User: The target is a polymerase nucleotidyl transferase domain-containing protein.

Target sequence: MSTVRVTYFDKEAVHRALQEYVHALVERHPELEEVVLFGSLVTGTPVPGSDVDLLLILRESDRPFLERIARFLPSRFPVDVDVFPYTRAEIERMTADRNWLVCSALRTGRTLFRRSA

Starting nanobody sequence: QVQLVETGGGLVQPGGSLRLSCTASGFTIFDKGMNWVRQAPGKGLEWLSGIIKGSGETYYADSVKGRFTISRDNAKNTLYLQMNSLQPDDTAVYFCAKGGVGALLYGGRGLRFRYWGQGTQVTVSS

Predicted structure:
Amino acid sequence: MSTVRVTYFDKEAVHRALQEYVHALVERHPELEEVVLFGSLVTGTPVPGSDVDLLLILRESDRPFLERIARFLPSRFPVDVDVFPYTRAEIERMTADRNWLVCSALRTGRTLFRRSA
Amino acid sequence: QVQLVETGGGLVQPGGSLRLSCTASGFTIFDKGMNWVRQAPGKGLEWLSGIIKGSGETYYADSVKGRFTISRDNAKNTLYLQMNSLQPDDTAVYFCAKGGVGALLYGGRGLRFRYWGQGTQVTVSS
């Protein structure tokens, strides 16, 4: 039993793993234009069981949303990872519809990667 | 401590309906992805449905689309699965799981759910 580890959220390990993961995603996925970290890691309220929340902004995609998720999820990560891979067109529509998740991520998130023009 | 408790399973005739519940403690279900997964006798885990944190968009595996409906009651911190038109092939232990929607969709490649309930048995038999 590792009860001591449950009381500790190791921010340095998570951030290092996140840098490696984002670097790998950018290399494998030329359609990936931006990566935005949001949720408790940005707002300063992580608790045991907290996860990494990533908005992935794609130029375009021919894949259904669930297939995109499978392509972007890491095989191993120190905490749970939620990925939200939306195209720019989907982001625009969701913002116009005041979608809570997308609007929150764009308002309060921290950009980890933005592809050069 | 994250805890998930499934209830509502039982014996039902083919064509029947059941509503499963999953009560969460240790976190707020609005803030997390939530999922239903099942395991039939002698088979691996099958992802059935998920709900996106916050806005609550829902997704379904093809095997249950149109028959099953995922929903949540944020005030009660409870996840639901309404199952209609049940058939013998739906016999399984049903679990709720906290995590990204679709994490088990491809046979467990990538992340697995870290937090599960104990499961509730659903048996569809005449």

All structures and binding effects here are model predictions, so experiments might show something different.

What do the binder mutations K32->H and G54->L do?

Reply: Predicted affinity is higher, and this variant becomes the reference. In CDR1, K32 forms a salt bridge with target D51, which H32 only grazes. In CDR2, G54 hardly reaches target W100, whereas L54 rests against both W100 and L101. Covering that hydrophobic patch plausibly outweighs the lost charge pair, though the two effects are not separated.

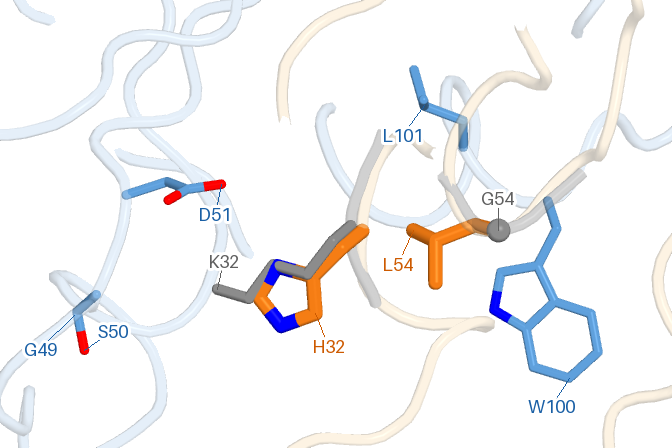
K32->H and G54->L near target D51, W100 and L101, with old side chains gray, new ones orange and target residues blue. Each close-up shows one of several predicted models, with close polar atoms joined by dashes; the discussion ignores those that don't recur across predictions.

User: What about G33->F, Y59->L and Y106->R?

Reply: Predicted affinity is much lower, so the reference stays. In CDR1, F33 loses glycine's faint contact with target D82. In CDR2, L59 still meets target F65 and L66, but in CDR3, R106 gives up tyrosine's packing against target E67 and A70. The binder shifts, and its E57 gains a hydrogen bond to target Y86. Lost aromatic surface may contribute, but no single mutation can be blamed.

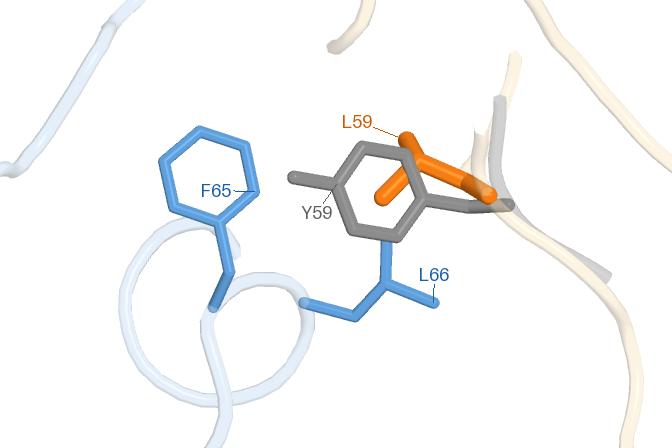
Y59->L beside target F65 and L66.

User: How does a variant with F30->R, G100->V and L105->I fare?

Reply: It has lower predicted affinity and is dropped. F30 in CDR1 lies against target W100, which R30 only brushes. In CDR3, V100 adds packing with target L73 and D82, and I105 keeps leucine's contact with target L66. Losing the aromatic pairing may cost more than the valine adds.

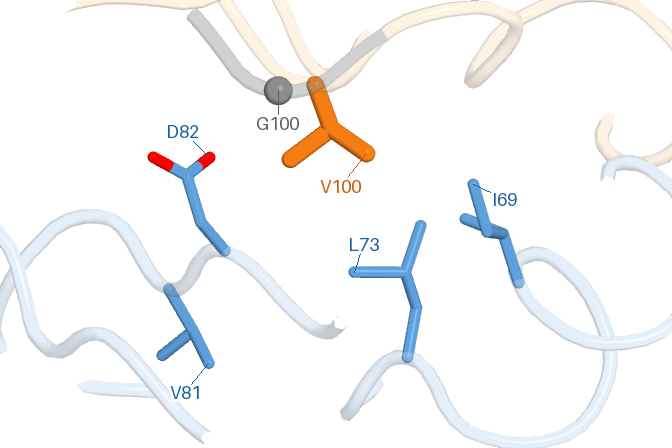
G100->V among target I69, L73, V81 and D82.

User: And I52->Y with R114->Y?

Reply: This pair gives far lower predicted affinity and is not kept. In the reference, I52 in CDR2 sits against target F65 and F84. R114 in CDR3 forms a salt bridge with target D80, contacts V79 and hydrogen-bonds to the F77 backbone. The variant cannot be placed reliably, so its contacts are unknown. Extra bulk at 52 or lost charge at 114 could be responsible.

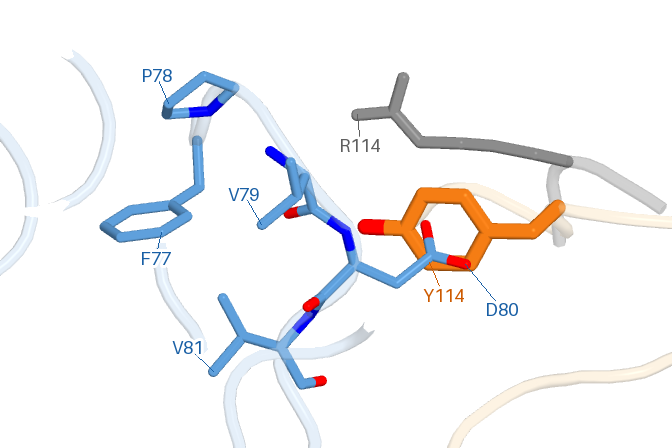
R114->Y, overlaid on the reference pose, near target F77, V79 and D80.

User: What happens with G56->D alone?

Reply: Predicted affinity is higher, and D56 is carried forward. Neither residue at this CDR2 position holds a lasting contact with the target, but the binder settles differently. Its K53 gains a salt bridge to target D82, its L54 a backbone-to-backbone hydrogen bond with target L101, and its S55 a hydrogen bond to target N99. Binder R114 loses its packing against target D80. The benefit looks indirect, perhaps because replacing a flexible glycine favors a better-fitting loop shape.

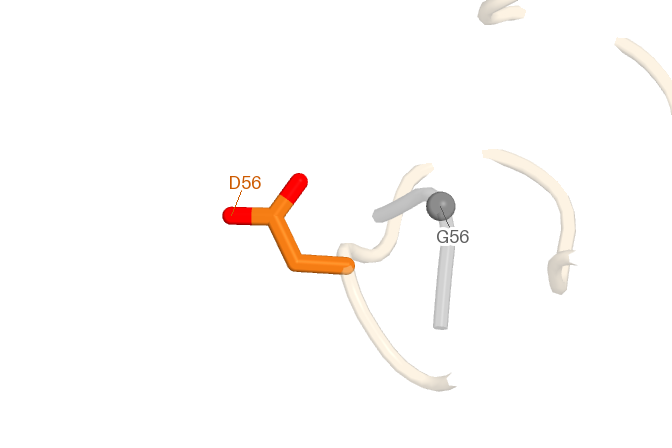
G56->D, with no target residue close enough to draw.

User: What follows from L54->Y and Y59->V?

Reply: The result is much lower predicted affinity, leaving the reference unchanged. Y54 preserves leucine's contacts with target W100 and L101, including the backbone hydrogen bond. Y59 spans target F65 and L66, while V59, in a shifted pose, reaches only F65. Valine may be too short for this patch, although either mutation could contribute.

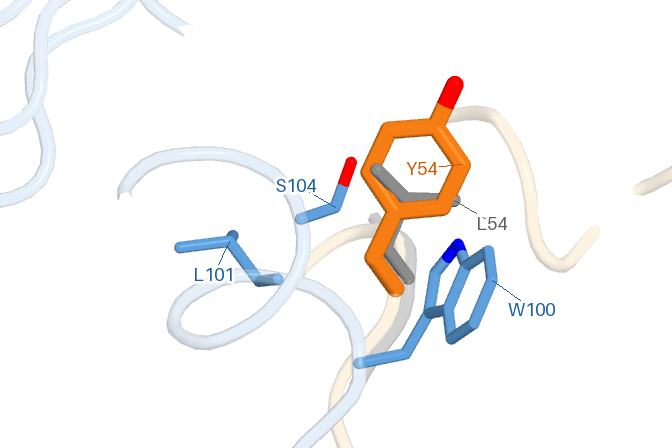
L54->Y beside target W100, L101 and S104.

User: How about S55->N?

Reply: Predicted affinity is lower, so serine stays. S55 in CDR2 hydrogen-bonds to target N99. With asparagine the binder moves and that bond disappears, leaving glancing contacts with target Y86, N99 and L101. Both side chains are polar, which suggests that the short reach of the serine hydroxyl is what suits this spot.

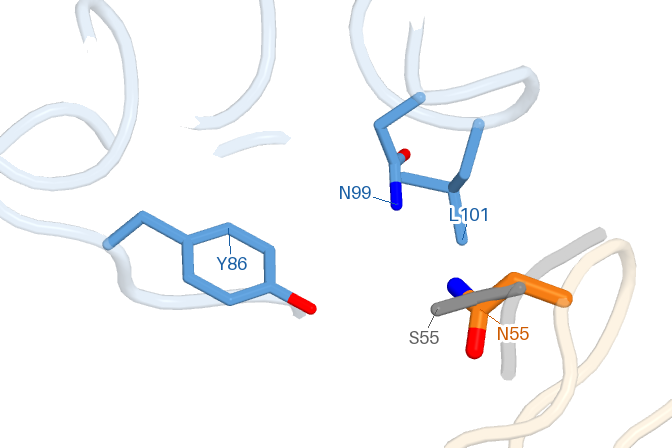
S55->N near target Y86, N99 and L101.

User: What do K53->R, Y106->L and R112->P do together?

Reply: They make predicted affinity far lower, and none is retained. In CDR2, R53 keeps lysine's contacts with target D53 and F84 but loses the salt bridge to D82. In CDR3, L106 meets target A70 and L73 but lacks tyrosine's hydrogen bond to the L66 backbone. P112 gives up arginine's packing against target D80 and its bond to the V81 backbone. Each mutation removes a polar interaction, so the cost may be shared.

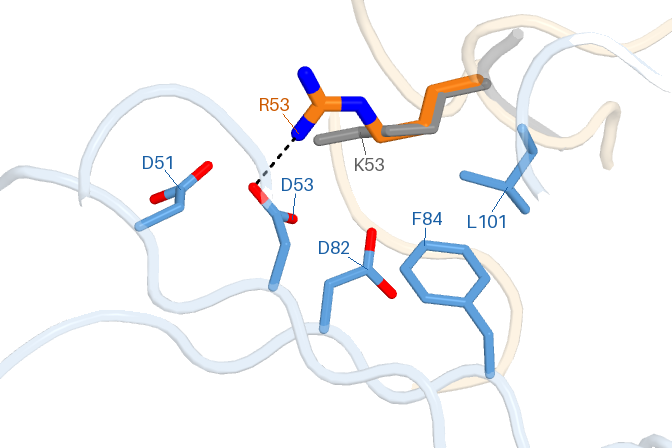
K53->R near target D53, D82 and F84.

User: What does I52->Y do by itself?

Reply: Predicted affinity is much lower, and isoleucine remains. I52 nestles against target F84, whereas the tyrosine variant has no trustworthy binding arrangement. A larger ring probably does not fit here. This mutation is enough to produce a large loss like the one seen alongside R114->Y, whose own effect remains unknown.

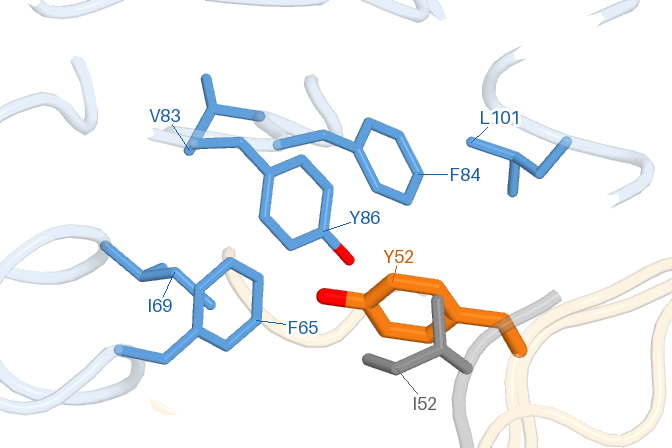
I52->Y with target F65, I69, F84 and Y86.

User: And E57->M with Y106->L?

Reply: The variant comes out far lower in predicted affinity and is set aside. E57 in CDR2 touches target Y86 and hydrogen-bonds to it. M57 contacts target Y86, M94 and N99 without that bond. The binder shifts, its L106 loses tyrosine's hold on target L66 and A70, and its S55 no longer bonds to target N99. Added nonpolar contact seems a poor substitute for these interactions.

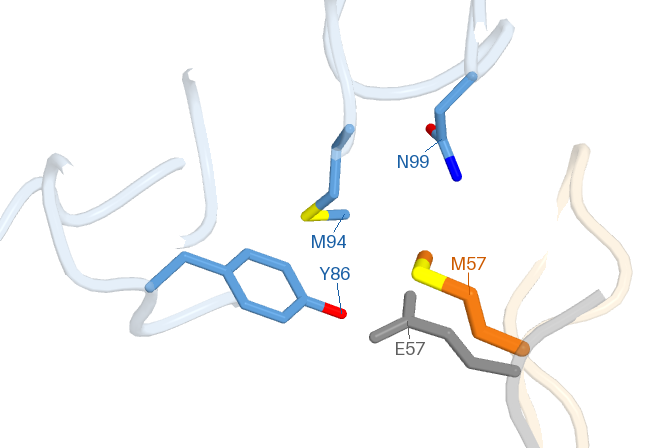
E57->M beside target Y86, M94 and N99.

User: How does K53->R fare on its own?

Reply: It gives lower predicted affinity, so lysine is retained. The pose changes, and R53 still pairs with target D53 and lies against F84, but the salt bridge to target D82 is again missing. The charge is the same, so arginine's broader tip may fit less well between the aspartates. The milder loss here suggests that Y106->L, R112->P or both added to the earlier one.

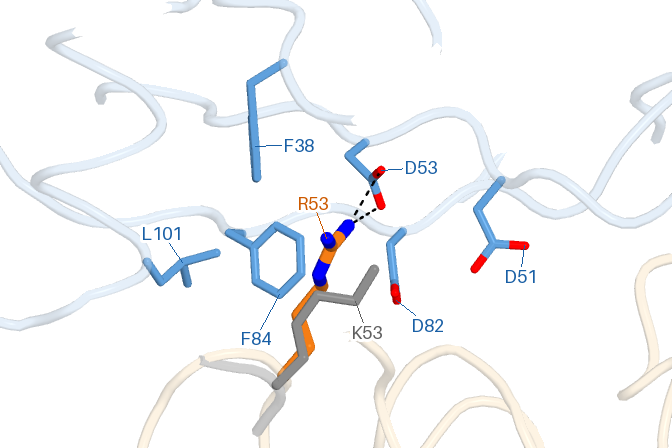
K53->R among target D51, D53, D82 and F84.

User: And L54->Y on its own?

Reply: Predicted affinity is lower, and leucine stays. Y54 keeps the packing with target W100 and L101 and the backbone bond, and also reaches target F38. Binder K53 even gains a salt bridge to target D51, so the contacts do not explain the loss. The larger drop when Y59->V is included suggests that the valine carries its own cost.

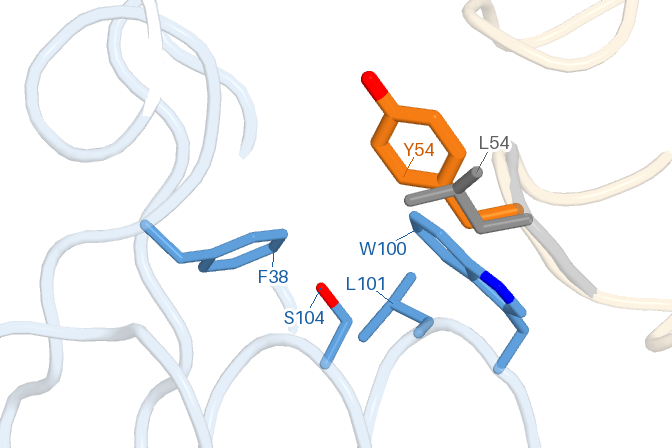
L54->Y near target F38, W100 and L101.

User: What about K53->N, Y59->V and Y106->F?

Reply: Together they leave predicted affinity much lower, and the reference holds. No dependable placement emerges, so only the old contacts offer clues. Neutral asparagine cannot reproduce lysine's salt bridges to target D53 and D82. Valine offers less surface to target F65 and L66, and phenylalanine lacks the hydroxyl with which Y106 probably bonds to the target L66 backbone. Any of these could matter.

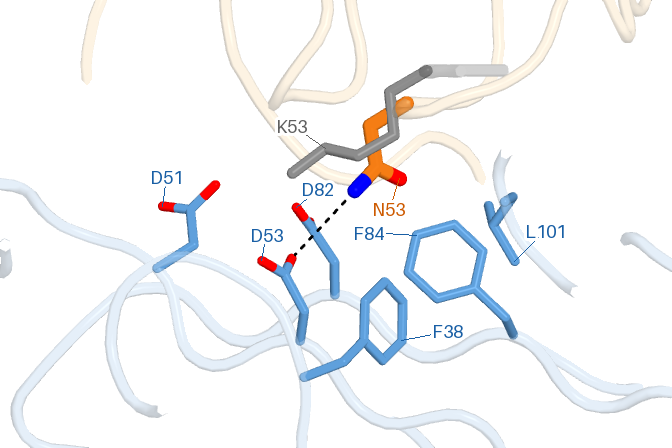
K53->N with target D53, D82 and F84.

User: What is the effect of L104->R, Y106->G and R109->Q?

Reply: Predicted affinity is higher, and all three CDR3 mutations enter the reference. L104 has no persistent target contact, but in the shifted pose R104 lies against target L66 and hydrogen-bonds to its backbone. G106 gives up those same interactions, along with contact to target A70. Q109 loses only arginine's light touch on target L73, P74 and S75. R104 appears to take over the tyrosine's role, which may explain why losing Y106 is tolerated here, though no mutation is tested alone.

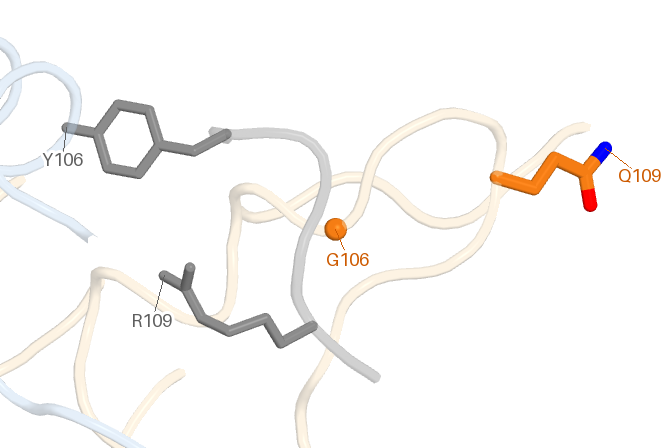
Y106->G and R109->Q, with the old binder overlaid on the new pose and no target residue close enough to draw.

User: How do Y59->N and R104->Y compare with that reference?

Reply: They give far lower predicted affinity and are discarded. N59 keeps contact with target L66 but loses F65, while Y104 retains neither arginine's packing nor its backbone bond at target L66. New contacts elsewhere, including binder L105 with target I69, apparently cannot make up for poorer coverage of this helix.

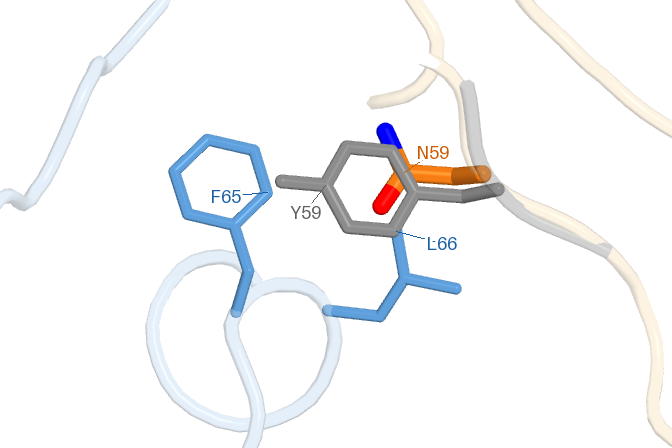
Y59->N beside target F65 and L66.

User: What does I29->V do?

Reply: Predicted affinity is about the same, and the reference keeps I29. Neither side chain at this CDR1 position consistently touches the target, so trimming a carbon plausibly leaves the interface undisturbed.

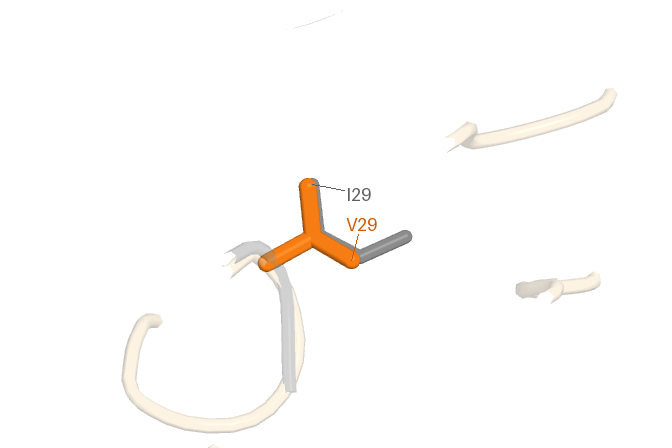
I29->V, with no target residue near enough to show.

User: And E57->D, G100->Q and L105->P?

Reply: This variant has lower predicted affinity and is not adopted. The shorter D57 loses glutamate's hydrogen bond to target Y86, and P105 loses leucine's contact with target A70. As the binder moves, its S55 also stops bonding to target N99. Where G100 only skims target D82, Q100 contacts target I69, L73 and D82, with hydrogen bonds to D82 and the V83 backbone. The losses seem to outweigh these gains, but the individual effects are unresolved.

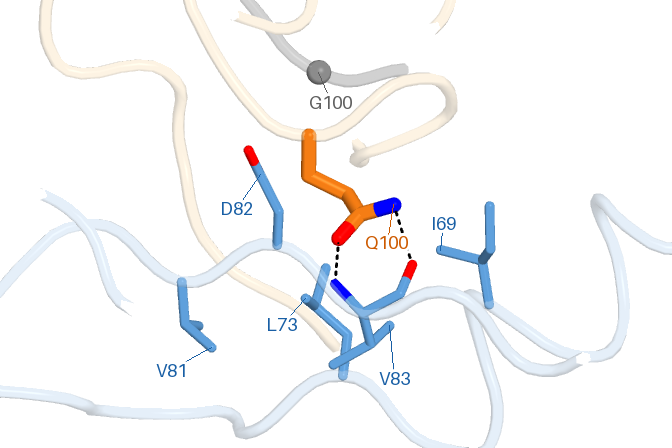
G100->Q among target I69, L73, D82 and V83.

User: Which design is best overall, and what does this target want from a binder?

Reply: The best carries K32->H, G54->L, G56->D, L104->R, Y106->G and R109->Q. Its predicted affinity is much higher than the starting design's, and its interface is modelled with confidence.

Final sequence: QVQLVETGGGLVQPGGSLRLSCTASGFTIFDHGMNWVRQAPGKGLEWLSGIIKLSDETYYADSVKGRFTISRDNAKNTLYLQMNSLQPDDTAVYFCAKGGVGARLGGGQGLRFRYWGQGTQVTVSS

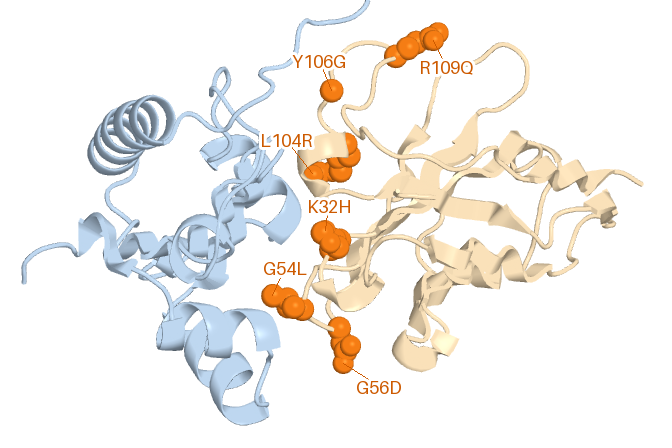
The whole final complex, with the target pale blue, the binder pale orange and side chains that differ from the start as orange spheres.

The predictions favor a closely fitted CDR2. That means isoleucine at 52 against target F84, lysine at 53 paired with target D53, and leucine at 54 over target W100 and L101. The lysine's bridge to target D82 is absent from the final model, so it seems dispensable. A small hydroxyl at 55 suits target N99, glutamate at 57 reaches target Y86, and tyrosine at 59 covers target F65 and L66. Aspartate at 56 appears to help indirectly.

Around that core, the favored design has aromatic F30 against target W100, framework W47 and CDR3 V101 against target L66, nonpolar L105 against target A70, and positive R114 paired with target D80. It also offers a hydrogen-bond donor to the target L66 backbone, here R104.

The predictions argue most directly against tyrosine at binder position 52, and also against tyrosine at 54, arginine at 53 and asparagine at 55. From combined mutations only, they also disfavor shrinking binder Y59, replacing binder E57, or leaving the target L66 backbone without a partner. Overall, they favor preserving this fit over adding bulk or contacts at its expense.